Edits to a minibinder against a bacterial tetrahydropyridine dicarboxylate N-acetyltransferase

The target was 2,3,4,5-tetrahydropyridine-2,6-dicarboxylate N-acetyltransferase, a bacterial enzyme of lysine biosynthesis. The site was a surface of strands and loops, made largely of aliphatic and very small residues, with a helix and several charged side chains alongside.

Target sequence: MLHDFNNINPELGEKVFMAEGCHIIGKVTIEEKSSIWFGAVLRGDDNYIKVGKGTNIQDNVVIHVSRDTNPTIIGNYVTVGHSAIIHGATIGDNCLIGMGSIIMDGCVIGKNTIIGAGSLVTGDKKIPEGVLCLGSPAKVVRKLSENEIKKINESAEHYIKLAETYYNK

The starting binder, a 68-residue minibinder: MSKFLKYLAEKMKQAKDQRQYDYLLGVFNLYDMGIDYTEEAMEEQADMLVEYYGYTEELGQEFKDNHN

Predicted complex (target, then binder):
């Protein structure tokens, strides 16, 4: 469901899939081939939300912003796992945000990075590129291999194809 | 299914509440994807289970012993 906020409507690129029960409000831009799954809420009222291309925002994900200070910016080919919360943070390309994780205001997640399930990335944290990060509070555990980085991309590609089965019906 | 994935599936069936279940499912999903947690990552995950998700120290140790 698309909702305006102060006459500002979300802007969607080509072949963006929106599942039933999702809510996208106001200053939200979503680039082509991205998918927003069941029950997800992207609320761009106090600041803006940008979602790159080929990104999947899974079931019951909540994305919000910080007034004046922190928009939420999510790159290309990102997987945001079920029930994650992203609040006023920047996520680099080809990341996997594990289900149930919380990414707080001012955080920057470097590209090609995995945030493990249930992790809490506390405010203003800068996570390097290409690492596995997990815990509450989250910490860098190790670097990812090239094969593991490839598996992140395959997850995003899987969701692109999965979304095609829904909107081609 | 790998030995560790079978262990995780069994622990999910035994989960005491939804919070514990969801955490274990998240671990299962990344491991099923092929992300190797290694011993250091497994230790951190076991610590989370004990500190935040209701595991005893004995169950946390069991979790670490069953990876791979």
């Amino acid at each position: 469901m698309l909702h305006d906020f102060n006459n500002i409507n979300p802007e969607l690129g080509e072949k963006v899939f929106m599942a039933e029960g999702c809510h996208i409000i106001g200053k939200v831009t979503i680039e082509e081939k991205s998918s927003i799954w069941f029950g997800a809420v992207l609320r761009g009222d106090d600041n803006y939300i940008k979602v790159g291309k080929g990104t999947n925002i899974q079931d019951n994900v909540v994305i919000h912003v910080s007034r004046d200070t922190n928009p939420t910016i999510i790159g290309n080919y990102v997987t945001v796992g079920h029930s994650a919360i992203i609040h006023g943070a920047t996520i680099g390309d080809n990341c996997l945000i594990g289900m149930g994780s919380i990414i707080m205001d001012g955080c920057v997640i470097g590209k090609n990075t995995i945030i493990g399930a249930g992790s809490l990335v506390t405010g203003d944290k800068k996570i390097p590129e290409g690492v596995l990060c997990l815990g509450s509070p989250a910490k860098v555990v190790r670097k990812l291999s090239e094969n593991e980085i490839k598996k992140i991309n395959e997850s995003a590609e899987h969701y692109i194809k999965l979304a095609e089965t829904y909107y081609n019906k | 299914m790998s030995k560790f994935l079978k262990y995780l599936a069994e622990k999910m069936k035994q989960a005491k509440d939804q919070r514990q279940y969801d955490y274990l499912l998240g671990v299962f999903n990344l491991y099923d994807m092929g992300i190797d947690y290694t011993e250091e990552a497994m230790e951190e995950q076991a610590d989370m289970l004990v500190e935040y998700y209701g595991y005893t120290e004995e169950l946390g140790q069991e979790f670490k012993d069953n990876h791979n």

On the target, the strands contributed Leu96, Ile114, Leu132, Leu134, Lys139, Val141 and Arg142, the loops Met99, Gly116, Ala117, Gly118, Gly135 and Ser136, and the helical part Glu148 and Lys151. All structures and outcomes described here were computed, and none came from an experiment. Each mutant was built on the best design so far and compared with it, beginning with the starting binder, which could not be placed on the target with any confidence.

1. N29E with Q45M gave a binder predicted to be far tighter than the starting design. The complex now had a defined arrangement, in which Met45, on the binder's third helix, lay against target Leu134, and Glu29, on the second helix, just grazed target Met99. Methionine is a reasonable partner for an exposed leucine, but the edits arrived together, so the gain could not be assigned to either. Both were carried forward.

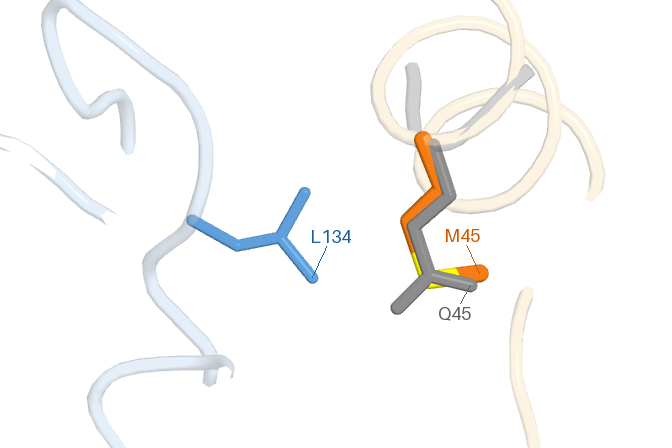
The Q45M edit beside target Leu134, with the old side chain in gray, the new one in orange and the target in blue. The close-ups each come from a single predicted structure, whose polar contacts are dashed; only those that persist from model to model count as bonds in the text.

2. Introduced into this binder, V50I was predicted to be about neutral for binding. Neither valine nor isoleucine at this third-helix position kept a consistent contact with the target, so the extra methylene probably had nothing to gain there. Val50 stayed.

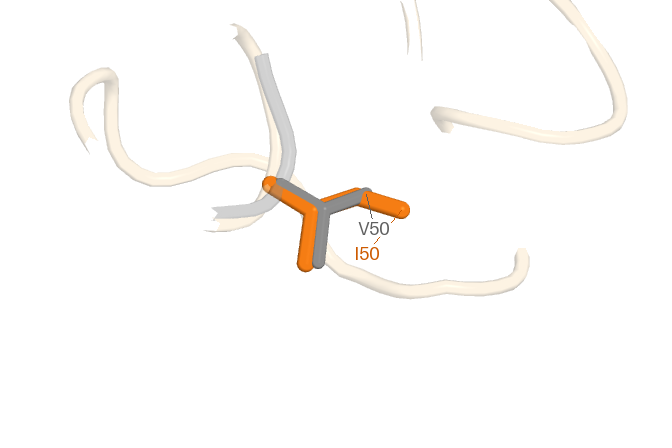
The V50I edit, with no target residue near enough to be drawn.

3. The mutant carrying L30P and E40Q showed greatly reduced predicted binding. Binder Leu30, in the second helix, had rested on target Leu96 and Ile114, and Glu40, in the third, on target Val141; the mutant had no reliable placement. Proline would both shrink a hydrophobic contact and disrupt the helix's hydrogen bonding, which made it the likelier culprit, although the pair did not separate the effects. Neither edit was kept.

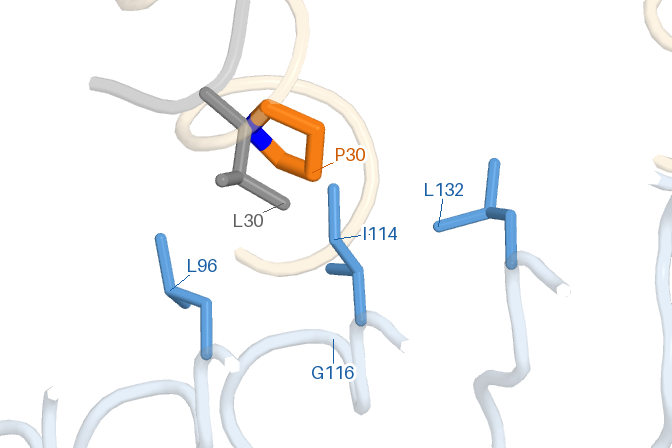
The L30P edit with target Leu96, Ile114, Gly116 and Leu132.

4. Judged against the best design so far, the D36H mutant's modelled hold on the target was neither appreciably firmer nor looser. Binder Asp36, in the loop between the second and third helices, made backbone hydrogen bonds to target Arg142 and Glu148, and histidine preserved them, as one might expect of main-chain interactions. Elsewhere, binder Tyr23, Thr38 and Ala41 lost touch with target Gly118, Arg142 and Val141, respectively, at no evident net cost. Asp36 was retained.

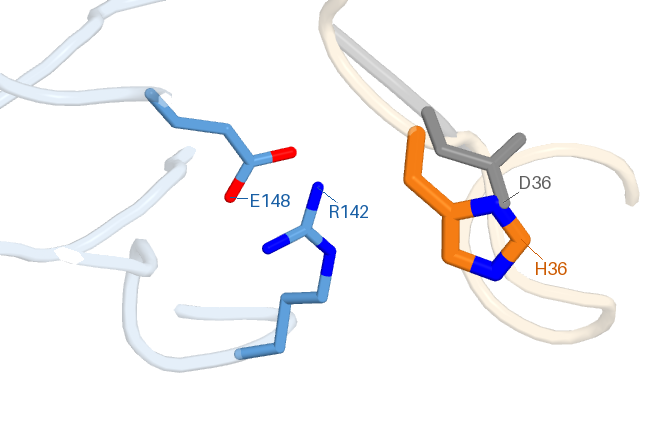
The D36H edit with target Arg142 and Glu148.

5. G26Y with D36N gave a binder expected to be far looser than the best design so far. Binder Gly26, in the second helix, had only brushed target Met99 and Ala117, while Asp36 had supplied the loop's backbone hydrogen bonds. With both changed, no dependable binding mode remained. A glycine that reaches the target at all implies a close approach of the helix, so I suspected that tyrosine had no room, though a contribution from Asn36 could not be excluded. Both edits were dropped.

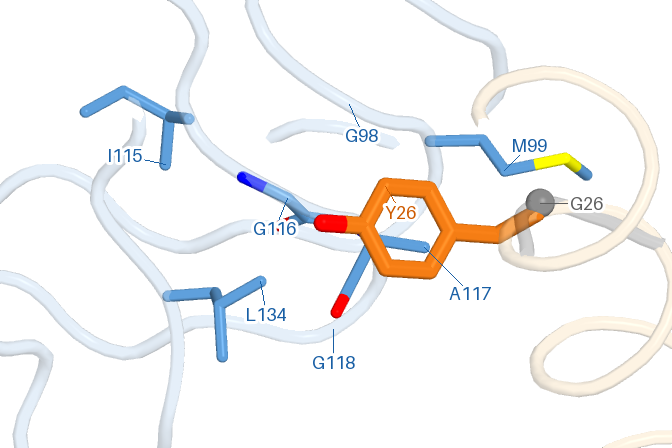
The G26Y edit, with the mutant laid onto the earlier design's pose, near target Met99, Gly116, Ala117 and Gly118.

6. Introduced together, L25R and M48I were a large setback for predicted binding. In the binder's second helix, Arg25 still leaned on target Met99, as leucine had. In the third, Met48 had stretched across target Gly118, Gly135 and Ser136, whereas Ile48 reached only Gly135. Binder Tyr52 also lost its packing against target Ser136 and its hydrogen bond to that residue's backbone, and binder Asp36 lost its bond to target Glu148. A long, flexible methionine may follow these loops better than a branched isoleucine, but the new charge beside Met99 could also have hurt. The pair was set aside.

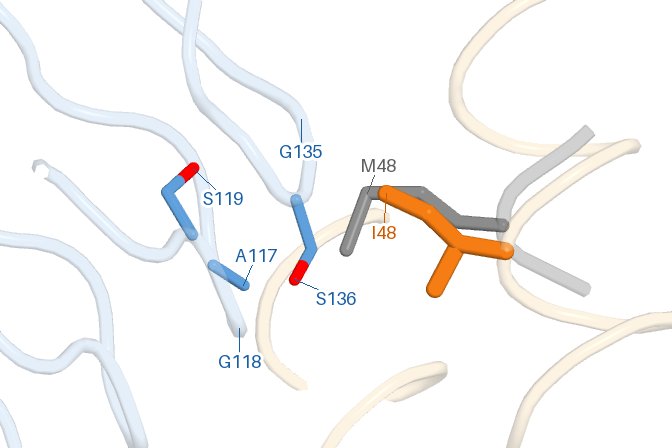
The M48I edit with target Ala117, Gly118, Ser119, Gly135 and Ser136.

7. The G26I mutant showed sharply reduced binding in the prediction. The glancing contacts of binder Gly26 with target Met99 and Ala117 gave way to a complex that could not be modelled with confidence. Here the edit stood alone, supporting the inference that a bulky side chain, whether aliphatic or aromatic, kept the second helix from seating against the target's loops. Glycine stayed.

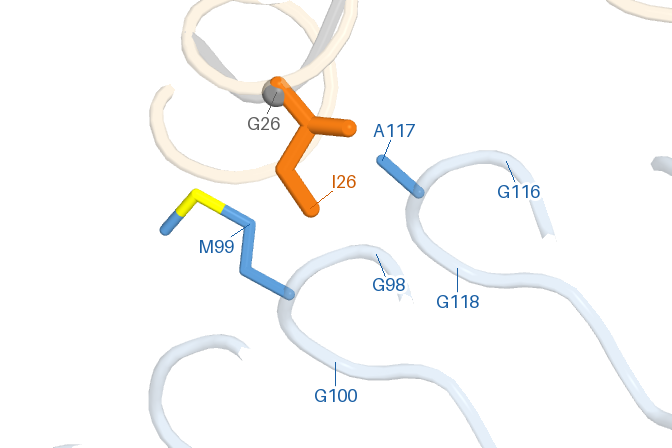
The G26I edit, superposed on the earlier design's pose, near target Gly98, Met99, Gly116 and Ala117.

8. With M45Q and Y52H, the binder's predicted hold was firmer than that of the best design so far. Both positions lay in the third helix. The restored Gln45 sat against target Leu134 as methionine had, and His52 kept the tyrosine's packing on target Ser136 without its hydrogen bond. Binder Tyr23 and Ala41 also drew away from target Gly118 and Val141. These losses did not explain the gain, but they showed that this combination could do without both Met45 and the tyrosine hydroxyl. The mutant became the best design so far, differing from the start by N29E and Y52H.

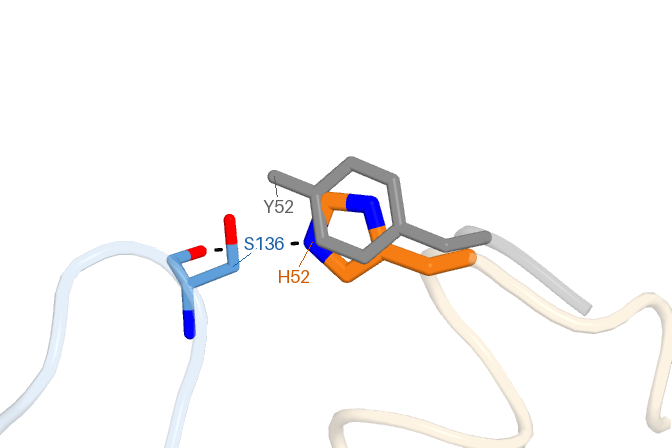
The Y52H edit beside target Ser136.

9. D36P left the binder far looser, by prediction, than the best design so far. Where binder Asp36 had tied the loop's backbone to target Arg142 and Glu148, the proline mutant found no convincing position on the target. Proline lacks an amide hydrogen and restricts the main chain, and either property could have spoiled an interaction that histidine had preserved. The edit was rejected.

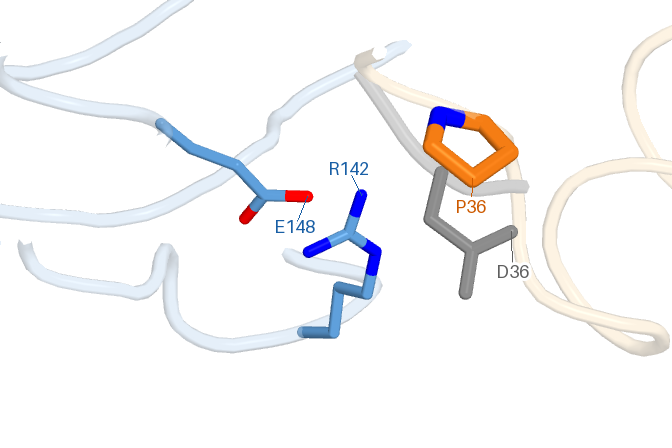
The D36P edit with target Arg142 and Glu148.

10. Placed in this binder, L25F was an essentially neutral change for computed binding. Phenylalanine met target Met99 just as binder Leu25 had. Aliphatic and aromatic groups both pair well with methionine, and the larger ring apparently added little. Leu25 remained.

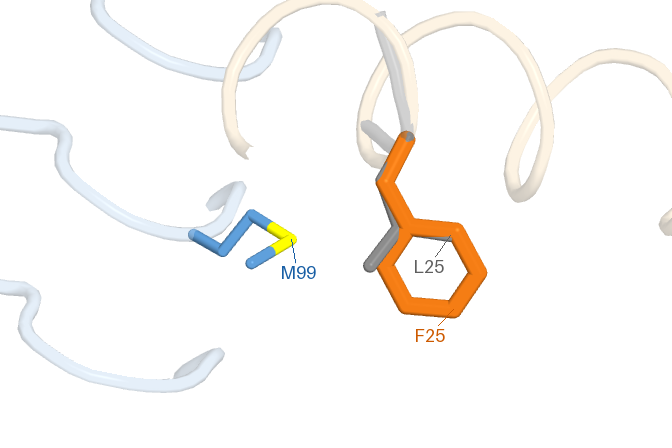
The L25F edit beside target Met99.

11. The mutant combining T38E and E40F showed much weaker predicted binding. Glu38, in the binder's loop, still lay against target Arg142, and Phe40 against target Val141, while binder Tyr23 regained target Gly118. The contacts therefore offered no clear cause. Glutamate near arginine and phenylalanine near valine are attractive pairings on paper, but no salt bridge appeared for Glu38, and any benefit from the ring was evidently outweighed. Neither edit went forward.

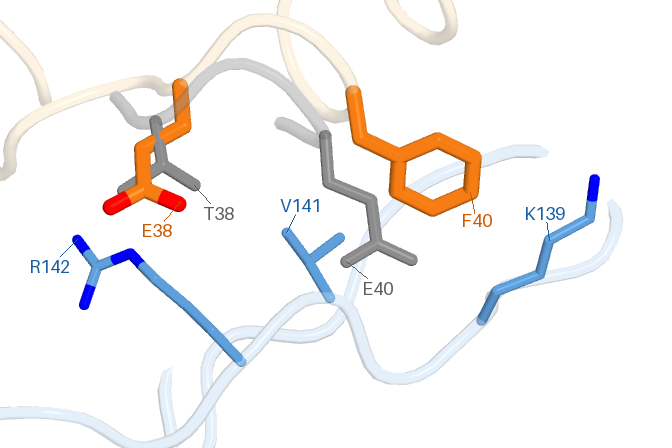
The T38E and E40F edits with target Lys139, Val141 and Arg142.

12. Compared with the best design so far, the D36Y mutant's modelled grip was far looser. Binder Tyr36 kept the backbone hydrogen bond to target Arg142 but not that to Glu148. Binder Met33 gained a backbone hydrogen bond to target Lys151, and binder Tyr37 settled onto target Leu132 and Leu134. Meanwhile, binder Asp22, Glu40 and Met48 parted from target Met99, Val141 and Gly118, respectively. Such scattered changes suggested that tyrosine, larger than the tolerated histidine, shifted the binder into a poorer overall fit. It was not kept.

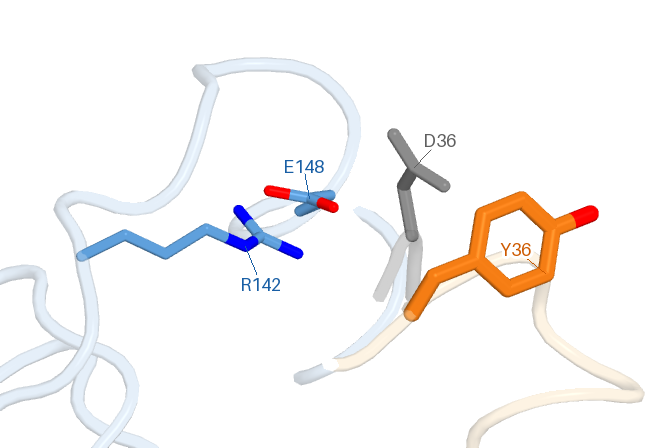
The D36Y edit with target Arg142 and Glu148.

13. L30Y with M48Q produced a binder predicted to be much looser than the best design so far. Binder Leu30 had covered target Leu96 and Ile114, and binder Met48 had spanned target Gly118, Gly135 and Ser136; afterwards the binder's placement was uncertain. Tyrosine may have been too large for the leucine's seat, and glutamine too polar to replace methionine, but either alone might have accounted for the loss. Both were discarded.

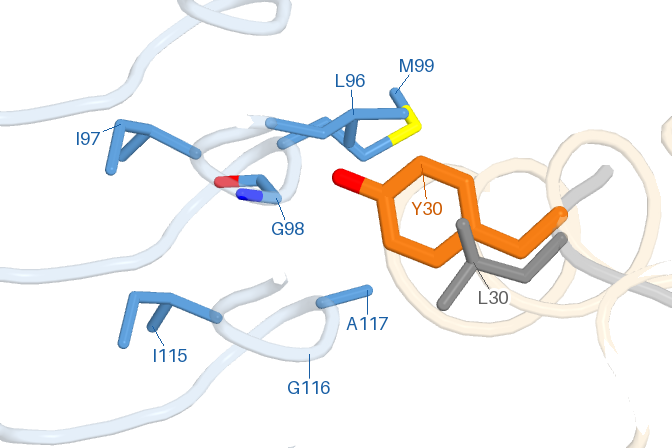
The L30Y edit near target Leu96, Gly98, Met99, Gly116 and Ala117.

14. Made together, D36A and E44F were a major setback for modelled binding. Binder Glu44, in the third helix, had lain on target Leu134 and formed a salt bridge with target Lys139, and Asp36 had secured the binder's loop. The mutant yielded no trustworthy complex. A rigid ring might have crowded the target's strands, or alanine might have changed the loop's preferred shape, and the result could not distinguish these. The best design so far was unchanged.

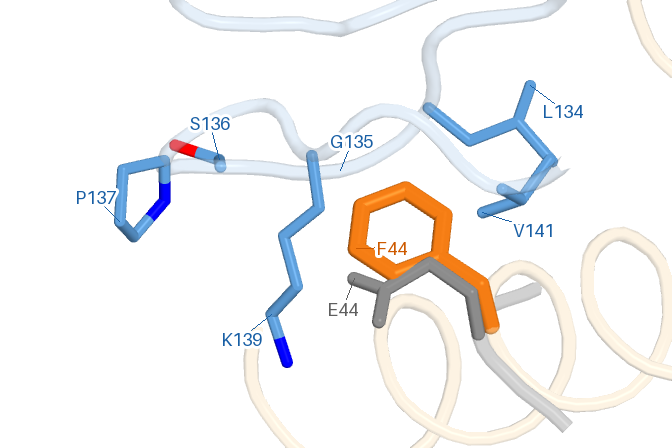
The E44F edit, overlaid on the earlier design's pose, near target Leu134, Pro137, Lys139 and Val141.

15. The mutant with M33W and Q45L showed reduced predicted binding. In the binder's second helix, Trp33 kept the methionine's contacts with target Leu96 and Lys151 and extended to Ser155, while binder Leu45 touched target Leu134 as glutamine had. Nothing in these contacts accounted for the decline, but added bulk and hydrophobicity had not helped in this combination. Met33 and Gln45 stayed.

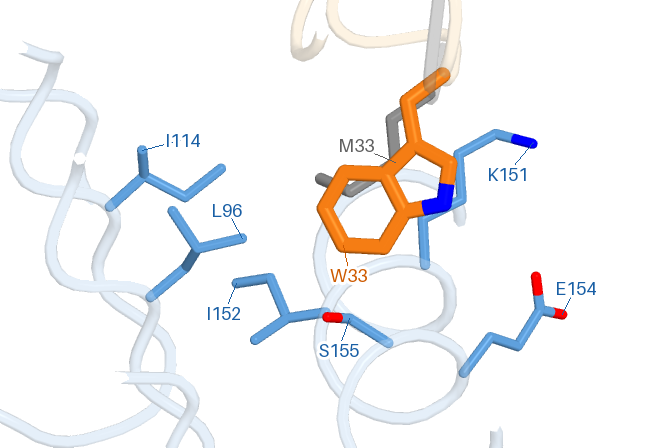
The M33W edit near target Leu96, Ile114, Lys151 and Ser155.

16. Judged against the best design so far, the E44I mutant's predicted hold was firmer. Binder Ile44 remained on target Leu134 and exchanged the salt bridge with target Lys139 for packing against that lysine, while binder Glu40 lost contact with target Val141. An exposed salt bridge often yields little once desolvation is paid for, so a compact hydrophobic group against the leucine and the lysine's aliphatic stem was plausibly the better match. The edit was kept.

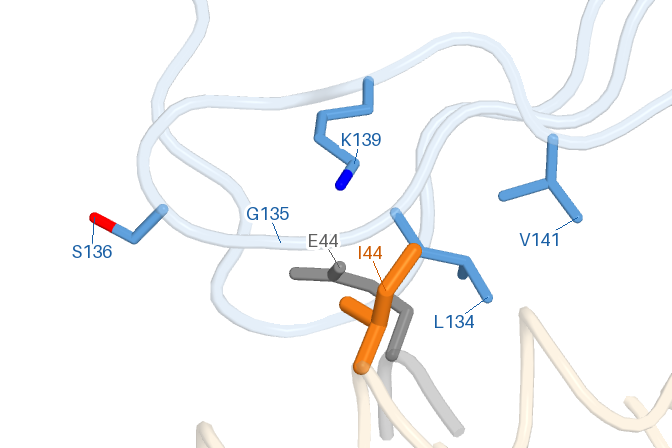
The E44I edit with target Leu134, Gly135, Ser136, Lys139 and Val141.

That mutant was the best design overall. It differed from the start by N29E, E44I and Y52H, had a confidently modelled interface, and was predicted to bind far better than the starting binder.

Final sequence: MSKFLKYLAEKMKQAKDQRQYDYLLGVFELYDMGIDYTEEAMEIQADMLVEHYGYTEELGQEFKDNHN

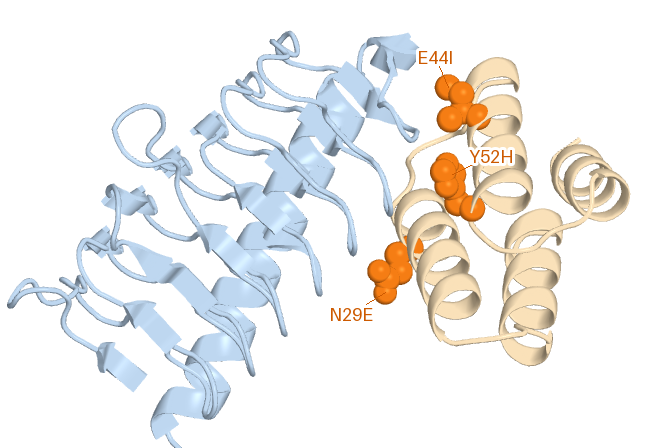
The whole final complex, with the target in pale blue, the binder in pale orange and the side chains that differ from the start as orange spheres.

For this target, the predictions favored two closely seated helices bearing moderately sized hydrophobic side chains, joined by a loop that bonded through its backbone. On the binder's second helix, that meant leucine or phenylalanine at position 25 against target Met99, glycine at 26, leucine at 30 against target Leu96 and Ile114, and methionine at 33 against target Leu96 and Lys151. Binder Asp22 and Tyr23 extended this face to target Met99 and Ala117. In the final loop, binder Ile35 lay against target Ile114, Leu132 and Glu148, and binder Asp36, where histidine had also been tolerated, made a backbone hydrogen bond to target Arg142.

On the third helix, the predictions preferred isoleucine to glutamate at position 44, beside target Leu134 and Lys139, and retained a flexible methionine at 48 over target Gly118, Gly135 and Ser136. Binder Glu29, Gln45 and His52 belonged to the favored combination, though none was tested alone. The clearest things to avoid were bulk at binder position 26 and proline or tyrosine at 36. Proline or tyrosine at 30, replacements for Met48, and large aromatics at 33, 40 or 44 were also disfavored, with the caution that each was seen only alongside another edit.